# Mutating a nanobody against a cofactor biosynthesis protein

The target is the dinitrogenase iron-molybdenum cofactor biosynthesis protein from Bacteroidales.

Target sequence: MKVAITSSGKELTSLPDKRFGRCNYFVIYDTENDSVEVVDNPNRDHNEGAGPAAVQLIASKGAGKIITGHLGDKAATVAKRLGMEMTPLDDNQRSVEEVIQMIRQNN

Starting nanobody, numbered sequentially rather than by an antibody scheme: QVQLQESGGGLVQAGGSLRLSCAASGSTLSNLSTGWYRQAPGKQREFVAISLPTQLAYAGSVKGRFTISRDNAKNTVYLQMNSLEPEDTAVYYCNVVKGTAIYWGQGTQVTVSA

Predicted structure:
Amino acid sequence: MKVAITSSGKELTSLPDKRFGRCNYFVIYDTENDSVEVVDNPNRDHNEGAGPAAVQLIASKGAGKIITGHLGDKAATVAKRLGMEMTPLDDNQRSVEEVIQMIRQNN
Amino acid sequence: QVQLQESGGGLVQAGGSLRLSCAASGSTLSNLSTGWYRQAPGKQREFVAISLPTQLAYAGSVKGRFTISRDNAKNTVYLQMNSLEPEDTAVYYCNVVKGTAIYWGQGTQVTVSA
Repeated sequence: MKVAITSSGKELTSLPDKRFGRCNYFVIYDTENDSVEVVDNPNRDHNEGAGPAAVQLIASKGAGKIITGHLGDKAATVAKRLGMEMTPLDDNQRSVEEVIQMIRQNN
Repeated sequence: QVQLQESGGGLVQAGGSLRLSCAASGSTLSNLSTGWYRQAPGKQREFVAISLPTQLAYAGSVKGRFTISRDNAKNTVYLQMNSLEPEDTAVYYCNVVKGTAIYWGQGTQVTVSA
């Protein structure tokens, strides 16, 4: 399964981005082959429809789960309609690579 | 680099039907995610329908009335809109996701009168 994690920077040492639709980057982690793709979010500077379009983008990359600090209602609706799991981050002190390690330990 | 042109909008009475078309150039649509969104005056753009290679999703307000489809030979995405209601009045936009980019059309106006 592929998991989309919102990231403040390109590096896995970056903190997660608390925003979803306008986050700086998406990190797509594939739990099956332990691979990572960093995606520049094209919506970060746009104001209309950013959340739903961001869900469409990460779903098009094969993501079945979203991990983010905050997921707006409109984005959550689209994710739900696409059958995606959504997990909020309770603590934004862990880096993206630490979040990935938590995913590995729970699989 | 991908260009999208919507057409098929117009004025229709409640209960009527329209078919929107979204013609793509600069890339084939095969195996790409496509979608339809709409924006009514004074409101945020909202999702209407999304077509992934493996599944479809519809907004609850249009499910059962609207159908997204595509014709790969014509490189075109469609939105068939049936049982139209005045609250469906909006500018309708198509999009496509290619790689990490999202391309949007210019929009087509749909107006549903009582």

All structures here, and all gains and losses in binding, are computational estimates rather than measurements.

## Step 1

Q: In the starting binder, Leu52 rests on target Ala59 and Ser60, and the binder's own Ala59 grazes target Arg81. Binder Asn95 hydrogen-bonds to target Gln56, and binder Ile102 lies against target Pro42 and Ala53. Suppose Leu52Pro + Ala59Gly + Asn95Phe + Ile102Leu is introduced. What happens to binding?

A: It is predicted to weaken sharply. No reliable bound arrangement emerges, so contacts cannot show which mutation is responsible. The starting design remains the current lead.

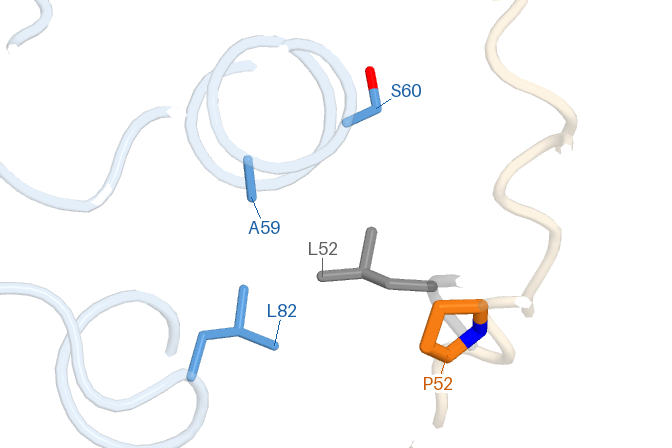
Leu52Pro is overlaid on the earlier pose near target Ala59, Ser60 and Leu82, with the old side chain gray, the new one orange and target residues blue. The close-ups each come from a single predicted structure, whose polar contacts are dashed; only those that persist from model to model count as bonds in the text.

## Step 2

Q: Binder Asn95, in CDR3, hydrogen-bonds to Gln56 on a target helix. How would you rate Asn95Tyr alone?

A: Very harmful, by prediction. The variant cannot be placed on the target with confidence. A bulky aromatic ring plausibly does not fit where a short amide meets the glutamine.

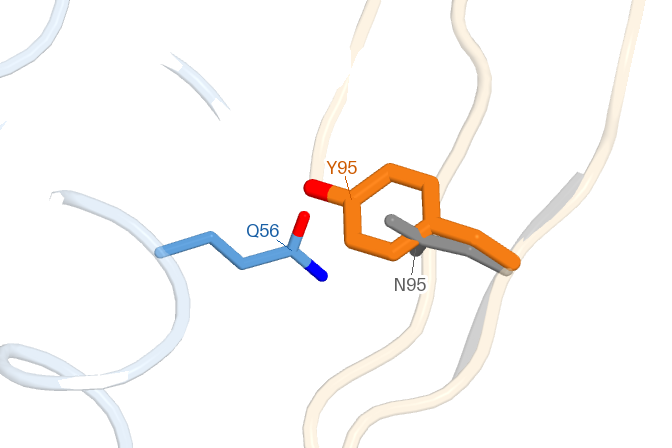
Asn95Tyr is overlaid on the earlier pose beside target Gln56.

## Step 3

Q: In the binder's CDR1, Ser33 hydrogen-bonds to target Gln56 and Thr34 brushes it. Binder Tyr58 grazes target Arg81, while binder Ile102 sits against target Pro42 and Ala53. What is the likely effect of Ser33Phe + Thr34Ile + Tyr58Leu + Ile102Ala?

A: A large predicted loss in binding, with no dependable model of the complex. Replacing the serine hydroxyl with a ring and trimming the isoleucine could both hurt, but the mutations are not separated here.

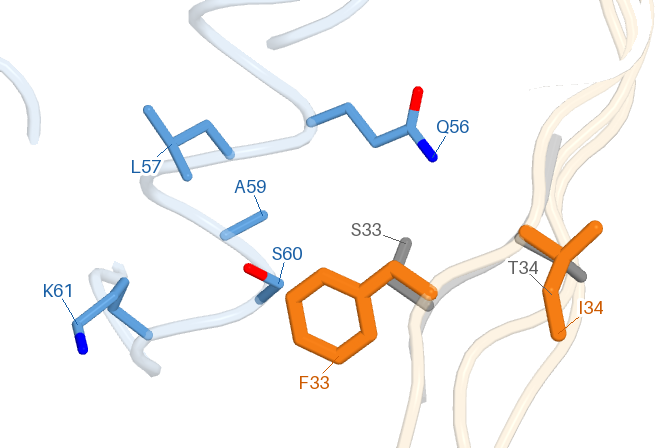
Ser33Phe + Thr34Ile is overlaid on the earlier pose near target Gln56, Leu57 and Ser60.

## Step 4

Q: Binder Thr100, in CDR3, leans on Val39 in a target strand. Is binding lower or higher after Thr100Ser?

A: Higher, as computed, and this variant becomes the current lead. Ser100 makes only light contact with target Glu37, Val39, Asp40, Pro42, Leu57 and Lys61, and binder Tyr37 no longer rests on target Pro52. Dropping a methyl group may let the loop settle more easily by this partly charged patch, but the contacts do not explain the gain.

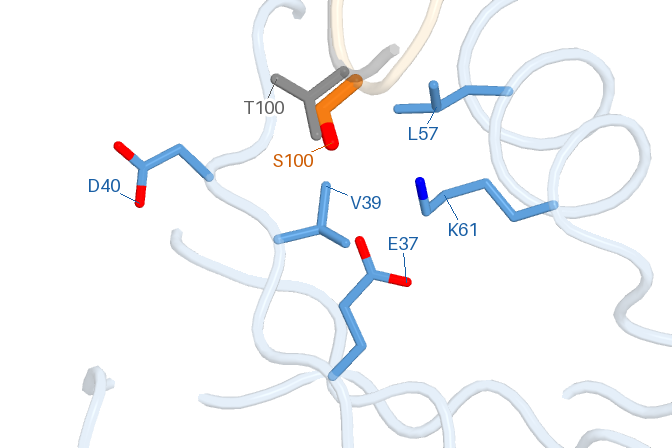
Thr100Ser is shown with target Glu37, Val39, Asp40, Leu57 and Lys61.

## Step 5

Q: Binder Thr34 grazes target Gln56, binder Ile50 presses against it, and binder Asn95 hydrogen-bonds to it. Binder Ser100 skims the patch around target Val39. Would dropping Thr34Val + Ile50Lys + Asn95Asp + Ser100Asp from the panel mean missing a better binder?

A: No, predicted binding declines steeply, and the binder's placement is uncertain. Charges at positions 50 and 95 may be costly to bury beside the neutral glutamine, though no single mutation can be blamed.

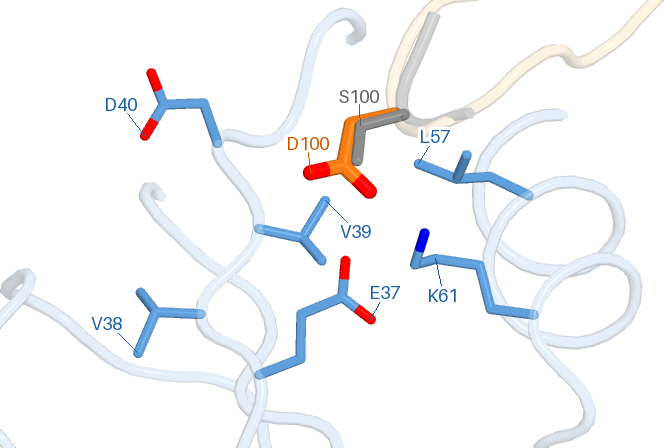
Ser100Asp is overlaid on the earlier pose near target Glu37, Val39, Asp40 and Lys61.

## Step 6

Q: In the current lead's CDR2, Leu52 contacts target Ala59, Ser60 and Leu82, while binder Thr54 has no lasting partner. Binder Gln55 lies along target Leu82 and hydrogen-bonds to its backbone, and binder Ala57 meets target Arg81 and Leu82. Does Leu52Val + Thr54Gly + Gln55Leu + Ala57Val outperform the current lead?

A: No, it is predicted to underperform badly, and no trustworthy complex results. A leucine side chain at 55 cannot hydrogen-bond, and glycine may loosen the loop, but neither explanation is tested alone.

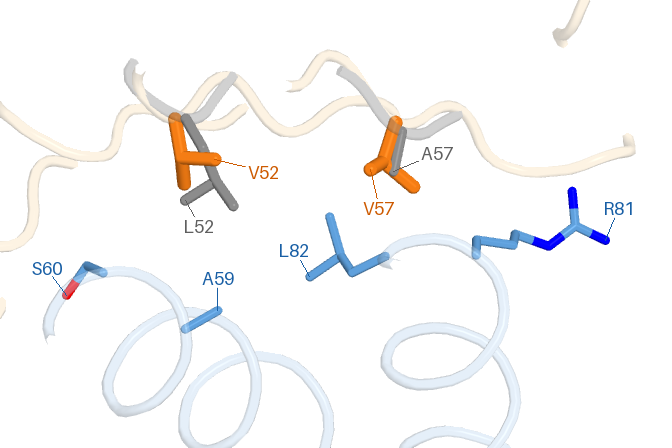
Leu52Val + Ala57Val is overlaid on the earlier pose near target Ala59, Ser60, Arg81 and Leu82.

## Step 7

Q: Binder Ile102, in CDR3, covers target Pro42 and Ala53. Suppose Ile102Ser is introduced. What happens to binding?

A: It is expected to weaken greatly. The model finds no convincing way to seat the variant. Both target residues are nonpolar, so a small polar serine probably gives up useful hydrophobic contact.

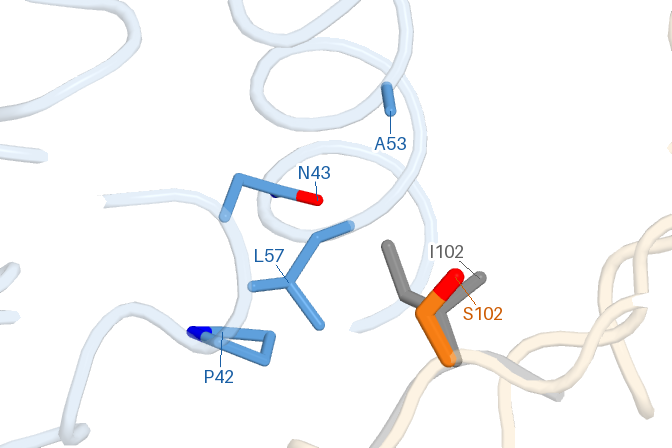
Ile102Ser is overlaid on the earlier pose near target Pro42, Asn43, Ala53 and Leu57.

## Step 8

Q: Binder Asn95 still hydrogen-bonds to target Gln56 in the current lead. How would you rate Asn95Arg?

A: Strongly harmful in the prediction, with the bound arrangement unresolved. Arginine can donate hydrogen bonds, but its length and charge probably suit this site poorly.

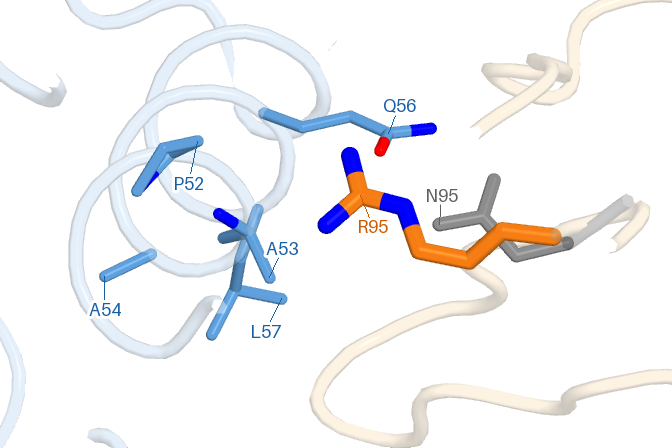
Asn95Arg is overlaid on the earlier pose near target Pro52, Ala53, Gln56 and Leu57.

## Step 9

Q: Binder Val97, in CDR3, nestles against Gln56, Leu57 and Ser60 on the target helix. What is the likely effect of Val97Leu?

A: A large loss in computed binding. Leu97 keeps contact with target Gln56 and Leu57 but leaves Ser60, and binder Ile102 comes away from target Ala53. The longer, differently branched side chain seems to disturb the fit of CDR3, even though it is also hydrophobic.

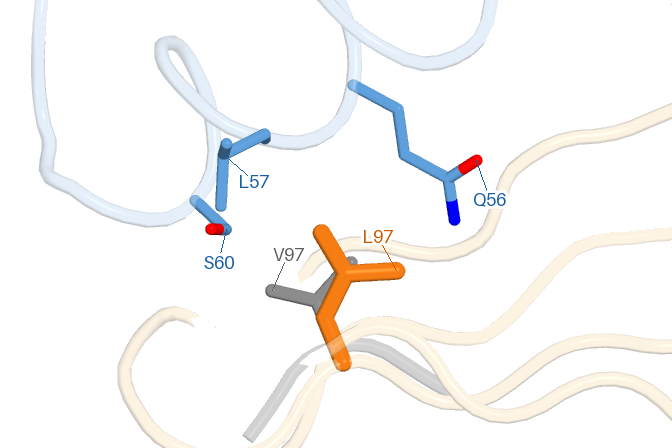
Val97Leu is shown with target Gln56, Leu57 and Ser60.

## Step 10

Q: Asn95Gln adds a methylene group to the binder residue that hydrogen-bonds to target Gln56 from CDR3, and keeps its amide. Is binding lower or higher?

A: Much lower, by prediction, and no bound position is reliable enough to give new contacts. Since the functional group is unchanged, the result suggests that reach and geometry matter here, in keeping with the tyrosine and arginine results.

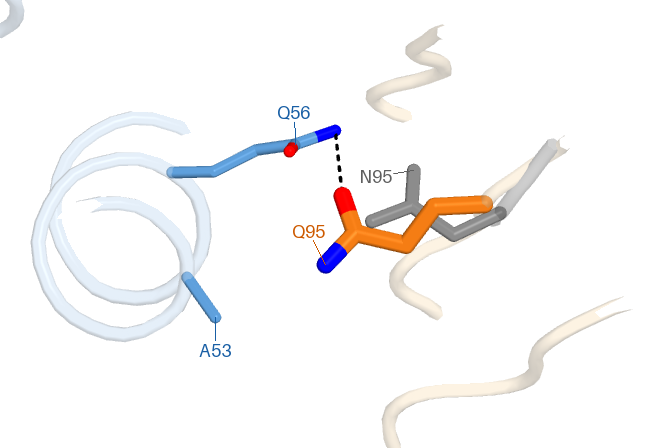
Asn95Gln is shown with target Ala53 and Gln56.

## Step 11

Q: Binder Ile50, in CDR2, presses against target Gln56. Would dropping Ile50His from the panel mean missing a better binder?

A: No, modelled binding falls a long way, and the variant has no well-defined placement. A flat, polar imidazole is probably a poor substitute for a branched hydrocarbon against this part of the helix.

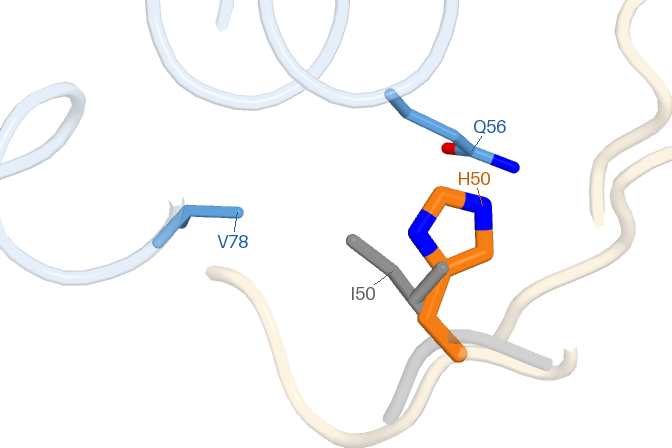
Ile50His is overlaid on the earlier pose near target Gln56 and Val78.

## Step 12

Q: In the current lead, Ser33 hydrogen-bonds to target Gln56 and rests on target Ser60. Does the Ser33Ala variant outperform it?

A: No, it underperforms by a wide predicted margin. Ala33 still touches target Ser60, but the bond to Gln56 is gone, and binder Leu52 loses its contact with Ser60. Only the hydroxyl is removed, so its hydrogen bond appears important.

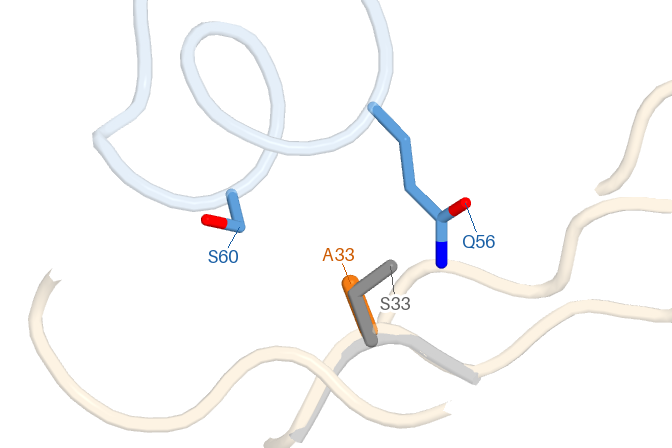
Ser33Ala is shown with target Gln56 and Ser60.

## Step 13

Q: Binder Ala59 grazes target Arg81, and binder Asn95 bonds to target Gln56. Binder Ser100 skims the patch including target Glu37 and Lys61, and binder Ile102 covers target Pro42 and Ala53. Suppose Ala59Val + Asn95Ala + Ser100Asp + Ile102Val is introduced. What happens to binding?

A: It is predicted to weaken markedly. Binder Val59 has no stable contact, Ala95 bonds to target Gln56 through its own backbone, and Val102 only brushes the target. Binder Asp100 rests on target Val39 and forms a salt bridge with Lys61, but sits near the like-charged Glu37.

Elsewhere, binder Tyr37 gains contact with target Pro52 and Gln56, and binder Trp104 with target Ala53. Binder Leu52 leaves target Ser60, and binder Tyr58 loses a backbone hydrogen bond to target Arg81. The new contacts apparently cannot offset the losses and the repulsion, though the cause is not isolated.

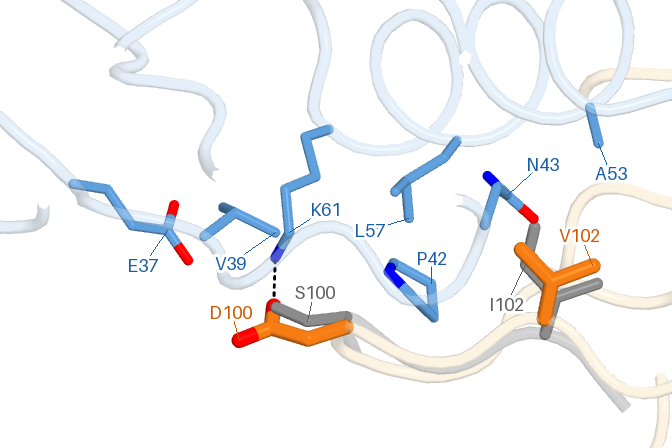
Ser100Asp + Ile102Val is shown with target Glu37, Val39, Pro42, Ala53 and Lys61.

## Step 14

Q: Binder Ser33, Ile50 and Val97 all meet target Gln56, while binder Leu52 contacts target Ala59, Ser60 and Leu82. How would you rate Ser33Leu + Ile50Leu + Leu52His + Val97Thr?

A: Severely harmful, as computed, with no credible bound structure. Losing the hydroxyl at 33 may be enough, judging by Ser33Ala, but the other mutations could add to the damage.

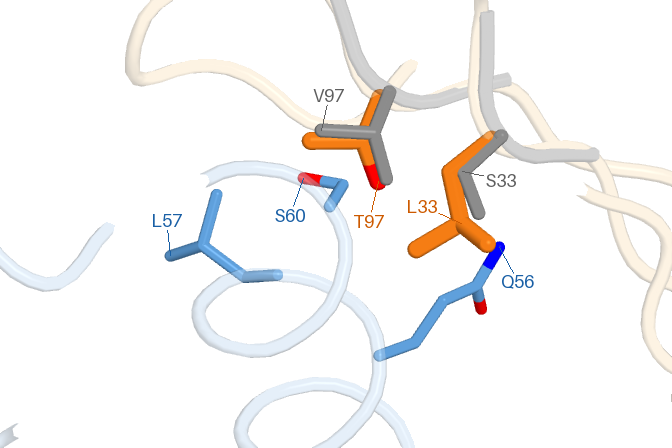
Val97Thr + Ser33Leu is overlaid on the earlier pose near target Gln56, Leu57 and Ser60.

## Step 15

Q: Binder Ser33 sits against target Ser60 while hydrogen-bonding to target Gln56. What is the likely effect of Ser33Glu?

A: A heavy loss in predicted binding, leaving the binder's position in doubt. Glutamate can accept hydrogen bonds, but a long, charged side chain probably cannot stand in for a small neutral hydroxyl so close to the helix.

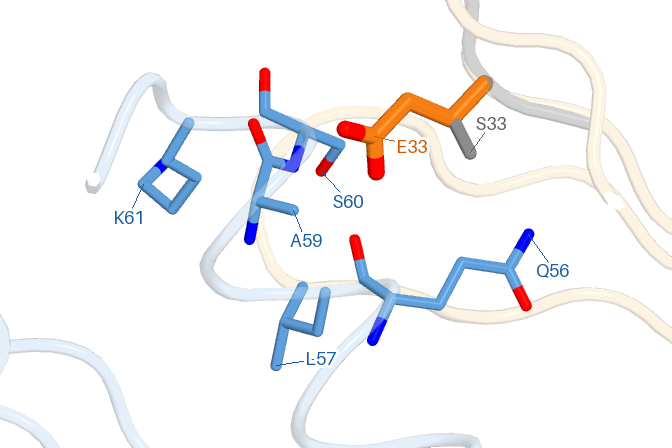
Ser33Glu is overlaid on the earlier pose near target Gln56, Leu57 and Ser60.

## Step 16

Q: Binder Gln55, in CDR2, lies along target Leu82 and hydrogen-bonds to its backbone. Is binding lower or higher after Gln55Lys?

A: Higher, by prediction, so Gln55Lys joins Thr100Ser in the current lead. Lys55 keeps both kinds of contact with target Leu82, while a hydrogen bond between binder Gln39 and target Glu48 disappears. Leu82 lies at the end of a target helix, where free backbone carbonyls may favor a positive charge, although the contacts alone do not account for the gain.

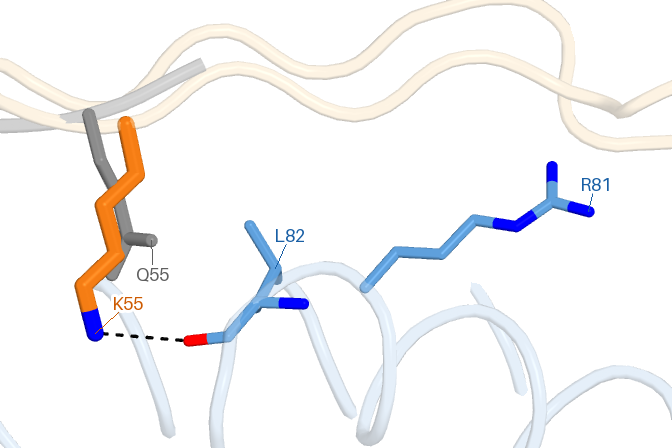
Gln55Lys is shown with target Arg81 and Leu82.

## Step 17

Q: Binder Leu52 contacts target Ala59, Ser60 and Leu82, while binder Pro53 has no lasting partner. Binder Ala59 grazes target Arg81, and binder Ser100 skims the patch around target Val39. Would dropping Leu52Val + Pro53Phe + Ala59Gln + Ser100Asn from the panel mean missing a better binder?

A: Yes, it is predicted to bind better, and it becomes the current lead. Binder Val52 stays on target Ala59 and Leu82, Phe53 takes over the contact with target Ser60, and Gln59 only brushes target Arg81. Binder Asn100 rests on target Val39 and hydrogen-bonds to Lys61. In the binder's framework, Gln39 regains its bond to target Glu48 and Arg45 settles against that residue. Binder Ile50 also reaches target Val78.

The phenyl ring may extend coverage of the helix, and asparagine may engage target Lys61 without aspartate's repulsion from Glu37. The credit belongs to the whole set, however. Leu52Val also appears in step 6, with the opposite outcome.

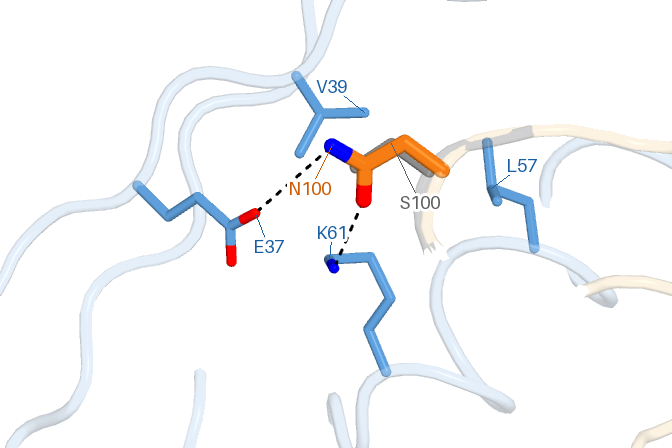
Ser100Asn is shown with target Glu37, Val39, Leu57 and Lys61.

## Step 18

Q: In the new current lead, Ser33 still hydrogen-bonds to target Gln56. Does the Ser33Asp variant outperform that design?

A: No, its computed binding is far weaker. Asp33 touches and hydrogen-bonds to target Ser60 instead of Gln56, and binder Phe53 loses its contact with Ser60. A hydrogen bond to a different partner seems to be no replacement for the original.

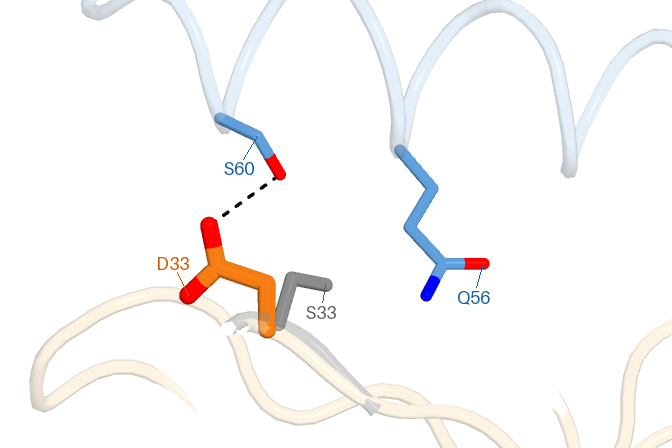
Ser33Asp is shown with target Gln56 and Ser60.

## The resulting design

The best design overall comes from step 17 and is predicted to bind far better than the start. Relative to the starting nanobody, it carries Leu52Val + Pro53Phe + Gln55Lys + Ala59Gln + Thr100Asn, and its interface is modelled with confidence.

Final sequence: QVQLQESGGGLVQAGGSLRLSCAASGSTLSNLSTGWYRQAPGKQREFVAISVFTKLAYQGSVKGRFTISRDNAKNTVYLQMNSLEPEDTAVYYCNVVKGNAIYWGQGTQVTVSA

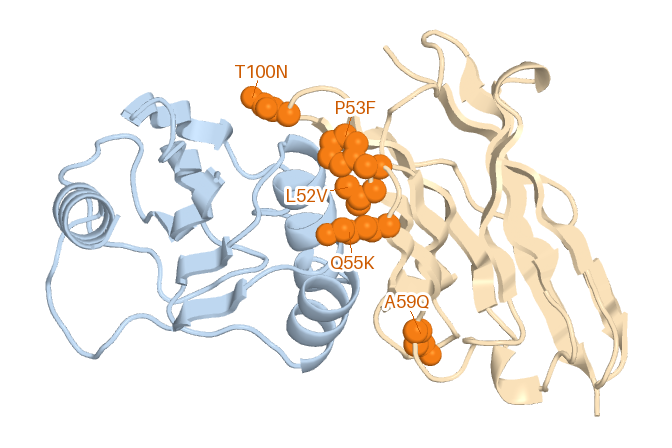
The final complex has the target in pale blue and the binder in pale orange, with side chains that differ from the start as orange spheres.

## What this target wants from a binder

The predictions favor a closely fitted polar center around target Gln56, which hydrogen-bonds to binder Ser33, Tyr37 and Asn95. Position 33 does best with a small hydroxyl and position 95 with a short amide, while Tyr37 is untested. Branched hydrophobic side chains are favored around this center: Ile50 on target Gln56 and Val78, Val97 on target Gln56, Leu57 and Ser60, and Ile102 on target Pro42 and Ala53. The unmutated framework adds Phe47 on target Pro52 and Val78, and Gln39 and Arg45 at target Glu48.

The predicted gains lie toward the edges. Binder position 55 favors lysine over glutamine at the backbone of target Leu82, near where binder Ala57 and Tyr58 meet the same helix. Position 100 favors a small, neutral polar residue: serine alone, or asparagine in a set that also places Val52 and Phe53 against the target.

The predictions argue against removing the hydroxyl at 33, adding bulk or charge at 33 or 95, lengthening Val97, or putting polar residues at 50 or 102. Near target Gln56, even conservative swaps such as Asn95Gln and Val97Leu carry a large predicted cost.